Designing a minibinder against an Hpt domain-containing protein from Succinimonas

Target sequence: MNNIDNINKKYIDETVGITGAEPFTAALGLFRTQVSEYIASCRTYFRKGEYEEAGRELHKIKGAASSIGLSRLAVKAKEMELSLLEKRENYPFDPEIAAFNELVVQDEATLGQYLKSFPE

Starting binder sequence: MRRRGEEGGEEEERREERRELEEDYEAMKDFAKNFVRAMLKAIREERERGNREEVERLERLLEKSLEFFRVRLEELERKIR

This is the structural model for those sequences.
Amino acid sequence: MNNIDNINKKYIDETVGITGAEPFTAALGLFRTQVSEYIASCRTYFRKGEYEEAGRELHKIKGAASSIGLSRLAVKAKEMELSLLEKRENYPFDPEIAAFNELVVQDEATLGQYLKSFPE
Amino acid sequence: MRRRGEEGGEEEERREERRELEEDYEAMKDFAKNFVRAMLKAIREERERGNREEVERLERLLEKSLEFFRVRLEELERKIR
Repeated sequence: MNNIDNINKKYIDETVGITGAEPFTAALGLFRTQVSEYIASCRTYFRKGEYEEAGRELHKIKGAASSIGLSRLAVKAKEMELSLLEKRENYPFDPEIAAFNELVVQDEATLGQYLKSFPE
Repeated sequence: MRRRGEEGGEEEERREERRELEEDYEAMKDFAKNFVRAMLKAIREERERGNREEVERLERLLEKSLEFFRVRLEELERKIR
């Protein structure tokens, strides 16, 4: 299984070396909550036709993912942001979000497991 | 913009990269602020329950987490410069 390629190991290793793994684990917990809230906000803006605002919510997801080394999620969130801003009302919102949520589940599990490999 | 030479194209690419880095910086600041708010809420709730040891643990975690975010934000600042 090679799910580890979906996270930025070098970034995580360097940061854990500075602060320990505990802040990373806490930040991962917040990420789960924040992504759900950003998606809900994004959906609300999209339904109202406020596409710039919806795109900014996706950019927040990119920032959160980057902060904790979830590199695949960060790339995907940026792709979704650009696509939503380009396509506007034609952006296939529900299928894109469903696909993204599947990646979130996978990569959160990968990062959570990787963080267990560090001493406390 | 298309009538600019190759030198003008490189300058515009650098402006776009800088703009993207600045947006990433702001987004990471937003995540850090939400983290701090969540931690302070947790600390308040444990304080109200009288859980002094958990409050102390959460306060130390918040301190380490601020260092975590400081390091990340400083790296982005260096790239923007």

All structures and effects on binding described here came from computer prediction, and none was measured.

Trial 1. Relative to the starting design, the first reference, R to L at position 57 was predicted to make the interaction neither stronger nor weaker. In the binder's second helix, R57 had formed a salt bridge with target E22, whereas leucine made no lasting contact. The bridge was apparently dispensable, as solvent-exposed charge pairs often are. The reference was unchanged.

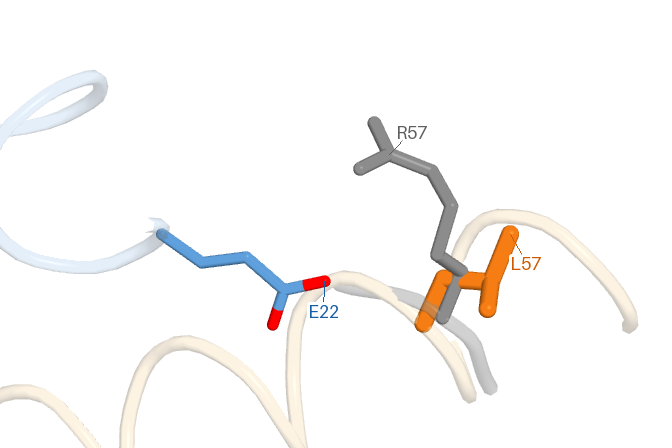
R to L at position 57 beside target E22, with the old side chain gray, the new one orange and target residues blue. These views use one predicted model apiece and draw its polar contacts as dashes; the description keeps to bonds found in a majority of the models.

Trial 2. The variant with E to D at position 23, F to E at position 31 and F to V at position 68 was predicted to bind far worse, and was dropped. In the first helix, binder E23 had rested on target H59, and binder F31 on target A27, L30, F31, Q34, A64 and S67. In the second, F68 had covered target T15, P23 and F24. The variant could not be placed reliably. Putting a charge into the largely nonpolar site at position 31 was a plausible cause, though no mutation was isolated.

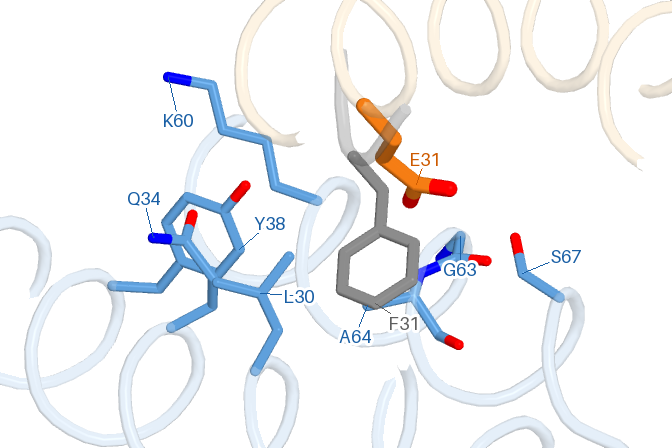
F to E at position 31, with the variant laid onto the earlier pose, near target L30, Q34, A64 and S67.

Trial 3. Binding was evaluated for E to R at position 67, which was predicted neither to help nor to hurt. The second-helix glutamate had leaned on target T19; arginine only grazed target I18, while binder R72 gained a hydrogen bond to target Y11. Tolerance of a reversed charge suggested a peripheral position. The reference stayed.

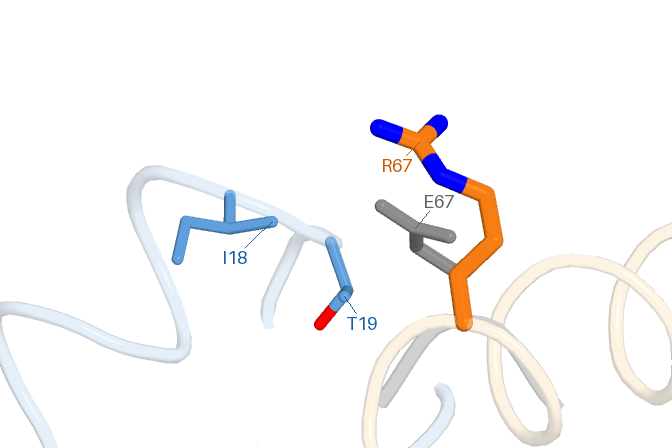
E to R at position 67, with target I18 and T19.

Trial 4. Relative to the reference, E to Q at position 20, E to D at position 23 and K to E at position 64 made the predicted interaction weaker. Binder E20, in the first helix, had paired with target K62, and E23 had lain against target H59. Binder K64, in the second, had skimmed target T19, E22 and P23. Removing one acid near a lysine and adding another near a glutamate may have been unfavorable, but the new pose was too uncertain to tell. The mutations were discarded.

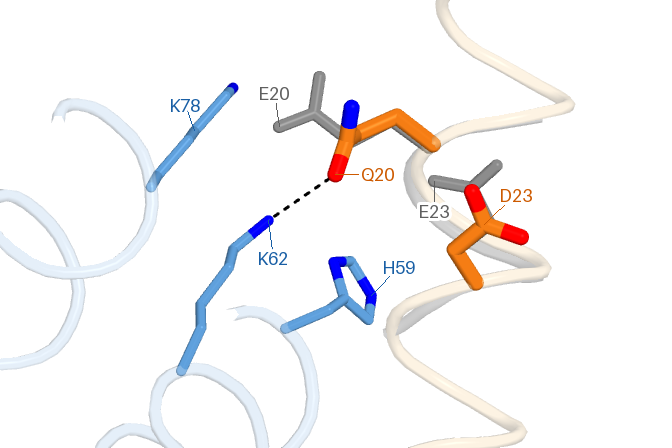
E to Q at position 20 and E to D at position 23, with target H59, K62 and K78.

Trial 5. The variant with F to M at position 68 was predicted to bind far better. Methionine kept the ring's contacts with target T15, P23 and F24 and added T19, while binder A27 settled against target G63. A flexible nonpolar chain probably fitted this site better than a rigid ring, letting the rest of the binder seat itself. This variant became the reference.

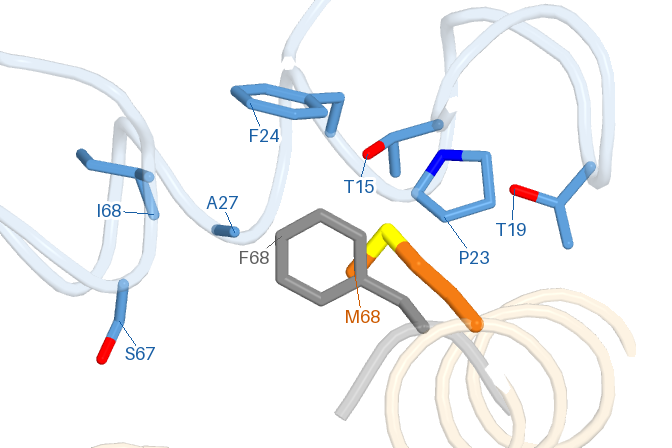
F to M at position 68, with target T15, T19, P23 and F24.

Trial 6. Binding was evaluated for E to R at position 23, which left predicted binding about the same. In the reference, E23 only brushed target H59 and K62. Arginine packed against H59, and binder D24 gained a hydrogen bond to it, but the new positive charge lay near target K78 and some packing elsewhere was lost. Gains and losses may have cancelled, and E23 was retained.

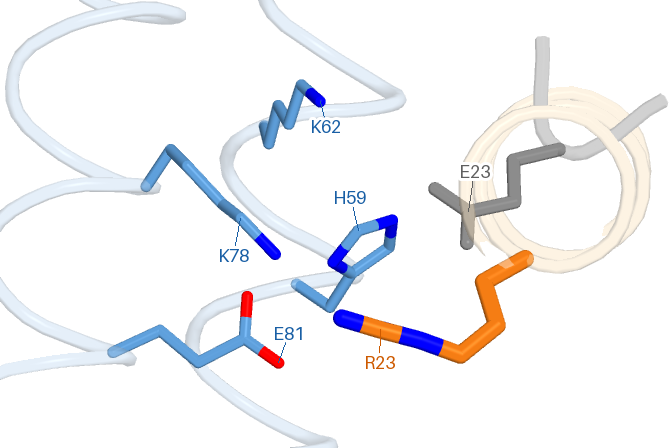
E to R at position 23, with target H59, K62, K78 and E81.

Trial 7. Relative to the reference, N to K at position 34, A to M at position 38 and M to F at position 68 made the modelled interaction far weaker. In the first helix, lysine grazed target L30, Q34 and Y38 just as asparagine had, and M38 pressed on L30, which alanine had scarcely reached. F68 lost methionine's contacts with target T19 and P23. Trial 5 made that reversal a likely contributor, though the other mutations could also have mattered. None was kept.

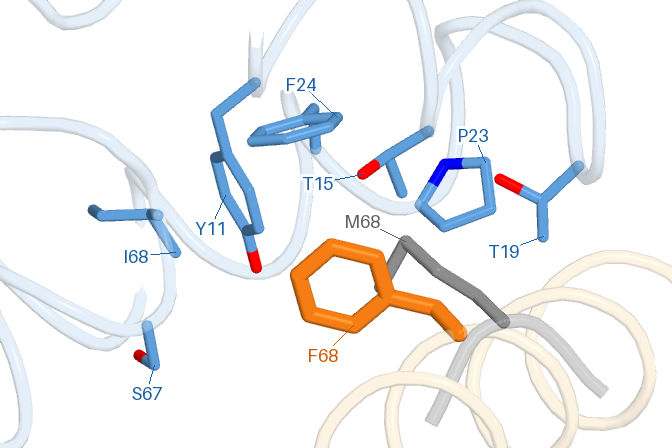
M to F at position 68, with target T15, T19, P23 and F24.

Trial 8. The variant with L to D at position 61, S to N at position 65 and R to Y at position 72 was predicted to bind far worse. Along the second helix, L61 had packed against target E22, P23 and A26, S65 had grazed P23, and R72 had lain on target Y11 while pairing with E14. No trustworthy pose emerged. An acid beside E22 and the loss of the E14 bridge were both possible causes. The reference stood.

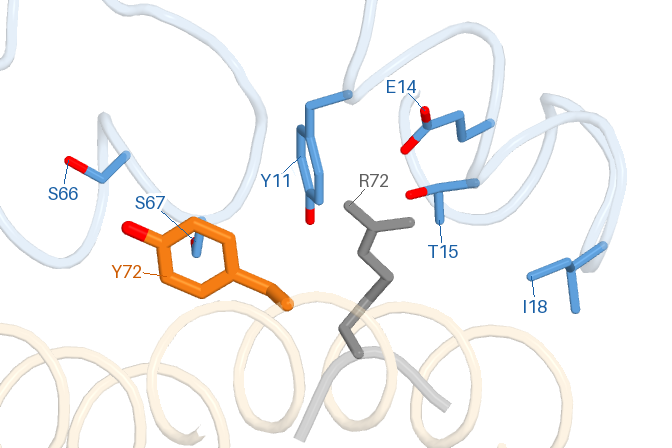
R to Y at position 72, with target Y11, E14, T15 and I18.

Trial 9. Binding was evaluated for N to H at position 34, F to I at position 35 and K to R at position 64, which together hurt predicted binding. H34 gained a hydrogen bond to target Q34, and R64 bonded to the target's T19 backbone and E22. However, I35 in the first helix kept target A27 and L30 but lost phenylalanine's contact with A26, and binder F31 lost target L30, S67 and I68. The new polar bonds seemingly could not repay the lost packing, and the set was dropped.

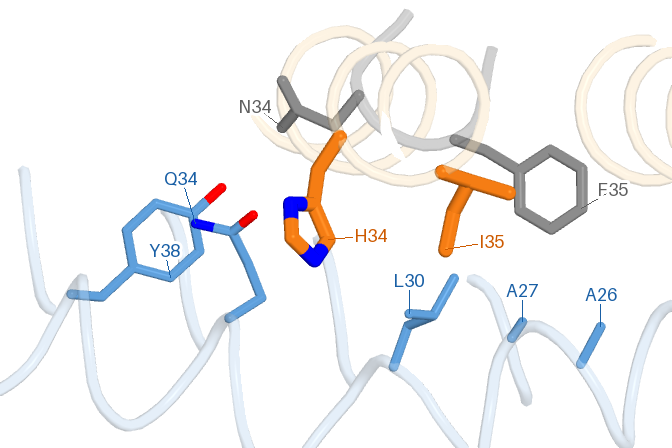
N to H at position 34 and F to I at position 35, with target A26, A27, L30 and Q34.

Trial 10. Relative to the reference, M to E at position 68 made the predicted interaction weaker. The binder adopted a different pose, with glutamate against target I18 instead of methionine's T15, T19, P23 and F24. That largely nonpolar site probably could not compensate a buried charge. M68 stayed.

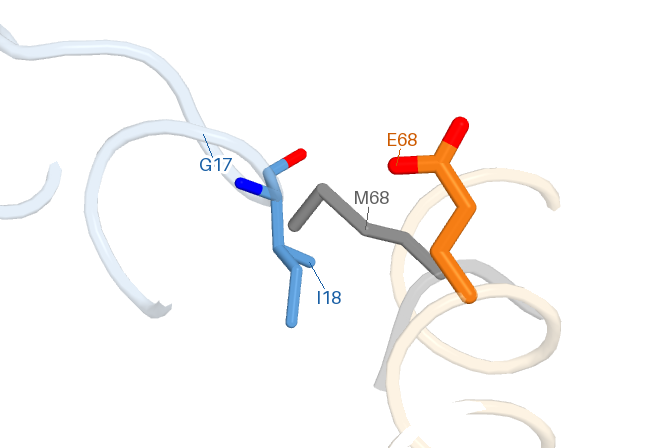
M to E at position 68, with the old binder laid onto the new pose, beside target G17 and I18.

Trial 11. The variant with F to L at position 31 was predicted to bind far worse. Phenylalanine had nestled among target A27, L30, F31, A64, S67 and I68, whereas leucine only skimmed A27, Q34, S67 and I68. Being nonpolar was evidently not enough; the site seemed to need the ring's size and reach. The binder kept F31.

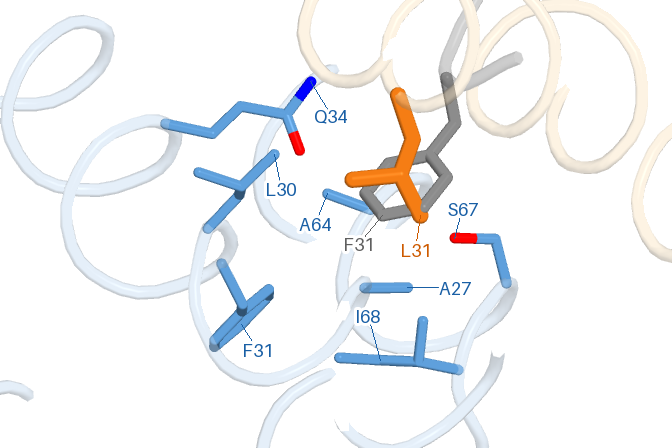
F to L at position 31, with target A27, L30, F31, A64, S67 and I68.

Trial 12. Binding was evaluated for K to R at position 64, which was predicted to make little difference. Lysine had hardly reached target T19 and P23. Arginine hydrogen-bonded to the T19 backbone, paired with E22 and packed on P23, while binder L61 lost target A26. The extra contacts brought no net gain, so K64 stayed. This also pointed to positions 34 and 35 as the likelier source of the loss in trial 9.

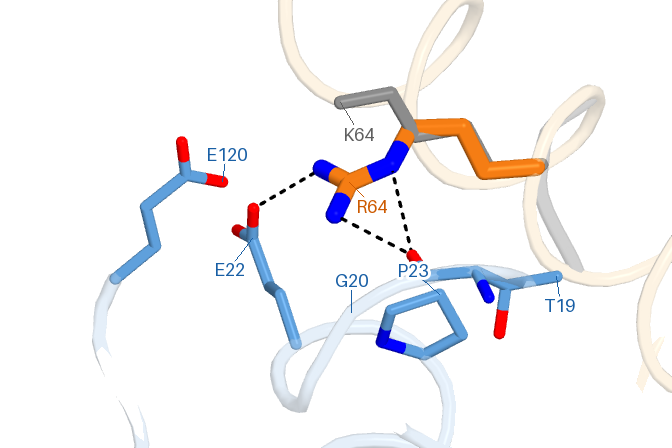
K to R at position 64, with target T19, E22 and P23.

Trial 13. Relative to the reference, L to Y at position 61 made the computed interaction far weaker. Tyrosine kept target E22 and A26 but lost P23, and binder F31 came away from target A27 and F31, although new hydrogen bonds formed to target H59 and Y38. The bulkier ring probably shifted the binder and loosened its central packing. L61 was retained.

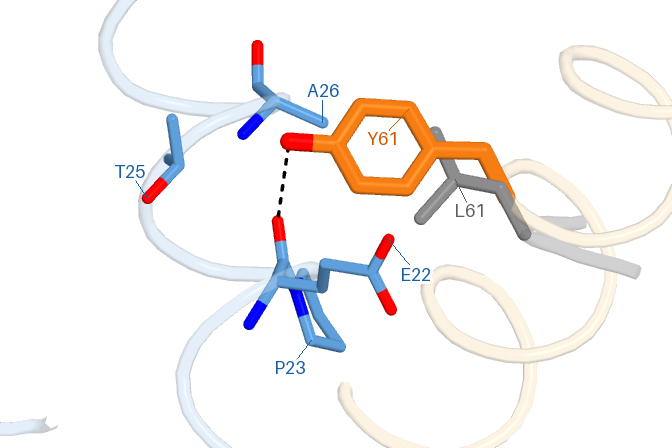
L to Y at position 61, with target E22, P23, T25 and A26.

Trial 14. The variant with E to W at position 23, K to E at position 64 and E to Q at position 75 was predicted to bind far worse. Tryptophan packed against target H59, and Q75, in the second helix, removed a negative charge near target E14. But E64 put one beside target E22, binder R72 lost its bridge to E14, and binder F31 lost target I68. Repulsion at position 64 would also fit trial 4, though it was never tested alone. The reference was unchanged.

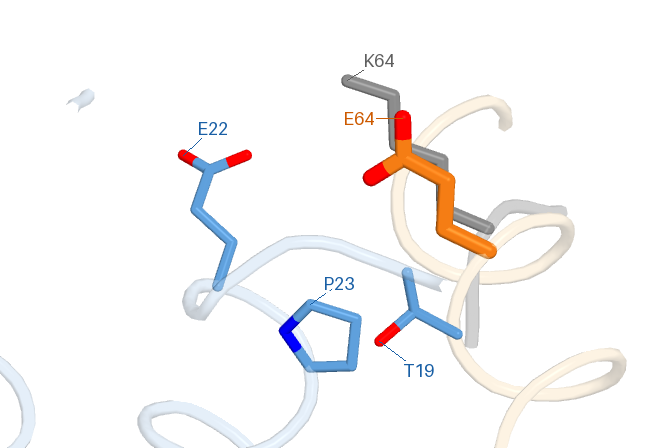
K to E at position 64, with target T19, E22 and P23.

Trial 15. Binding was evaluated for F to H at position 35, A to R at position 38 and R to M at position 57, which together hurt predicted binding. H35 still touched target A26, A27 and L30, but with a more polar ring. R38 reached target L30, Q34 and E37, M57 gave up the bridge to target E22, and binder F31 lost target L30 and I68. Since that bridge had seemed dispensable in trial 1, positions 35 and 38 were the likelier causes. All three mutations were discarded.

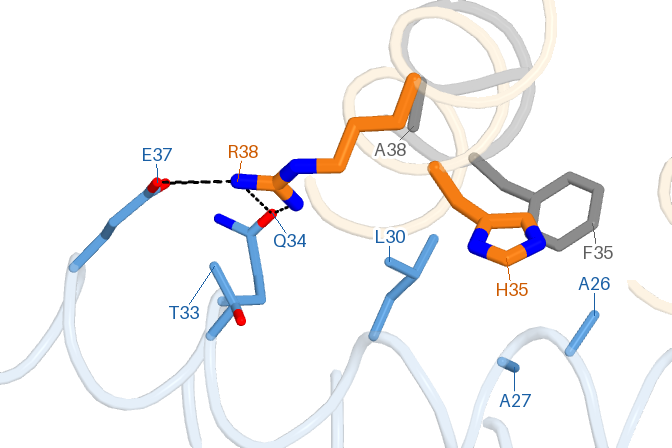
F to H at position 35 and A to R at position 38, with target A26, A27, L30, Q34 and E37.

Trial 16. Relative to the reference, A to I at position 38 made the predicted interaction far weaker. Isoleucine turned a glancing contact with target L30 into firm packing, so the contacts did not explain the loss. Crowding or isoleucine's lower helix propensity may have contributed. Methionine and arginine here had also appeared only in poorer variants, and A38 stayed.

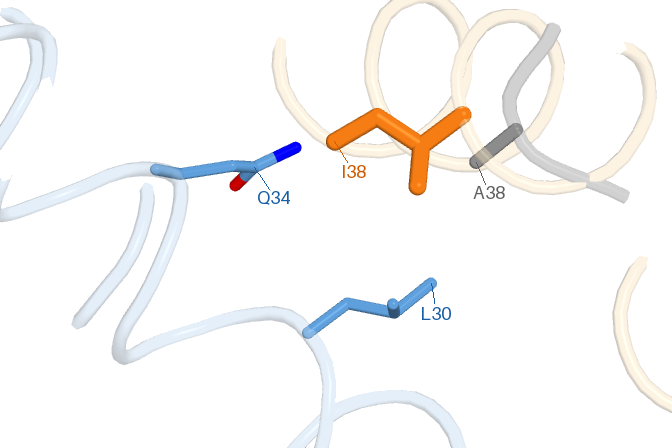
A to I at position 38, with target L30 and Q34.

Trial 17. The variant with E to Y at position 23, V to I at position 71 and E to Q at position 75 was predicted to bind better. Y23 packed against target H59, made a backbone hydrogen bond with it, and hydrogen-bonded to target E81, an acid that glutamate would tend to repel. In the second helix, I71 rested on target I18 as valine had, and Q75 grazed target Y11 without carrying a charge near E14. Binder D24 also bonded to H59, and M28 moved from target S67 to G63 and S66. No single mutation could be credited, and all three were kept.

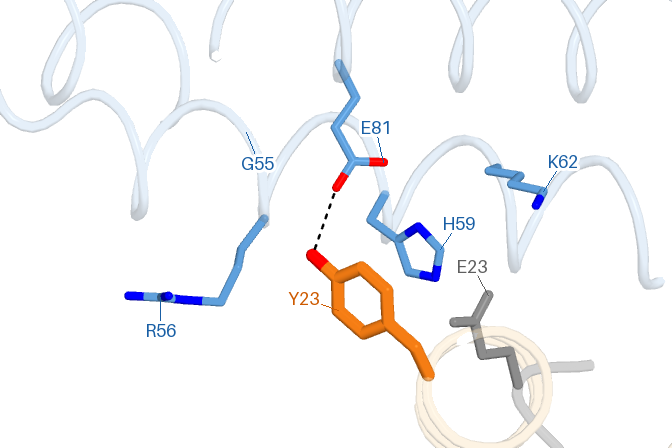
E to Y at position 23, with target H59, K62 and E81.

The best design was that of trial 17, which also carried the methionine from trial 5. It had a confidently modelled interface and was predicted to bind far better than the starting design.

Final binder sequence: MRRRGEEGGEEEERREERRELEYDYEAMKDFAKNFVRAMLKAIREERERGNREEVERLERLLEKSLEMFRIRLEQLERKIR

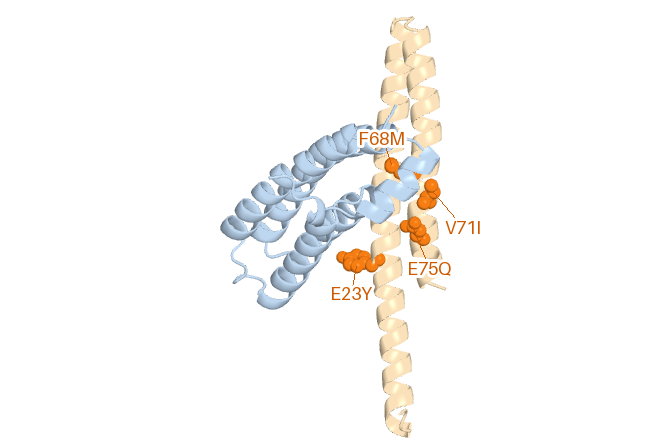
The whole final complex, with the target pale blue, the binder pale orange and side chains that differ from the start as orange spheres.

For this target, the predictions favored well-fitted nonpolar packing from both binder helices. Single mutations supported phenylalanine at position 31 against target A27, L30, F31, A64 and S67, methionine at 68 against T15, P23 and F24, leucine at 61 against E22, P23 and A26, and a small alanine at 38. Combined mutations gave weaker support for phenylalanine at 35, and for tyrosine at 23 together with isoleucine at 71 and glutamine at 75. Around this core, binder E20 and D24 paired with target K78 and K62, and binder R72 lay on target Y11.

The predictions argued against a smaller side chain at position 31, phenylalanine or an acid at 68, extra bulk at 38 or 61, and probably an acid facing target E22. Salt bridges to E22, whether removed at position 57 or added at 64, made little predicted difference.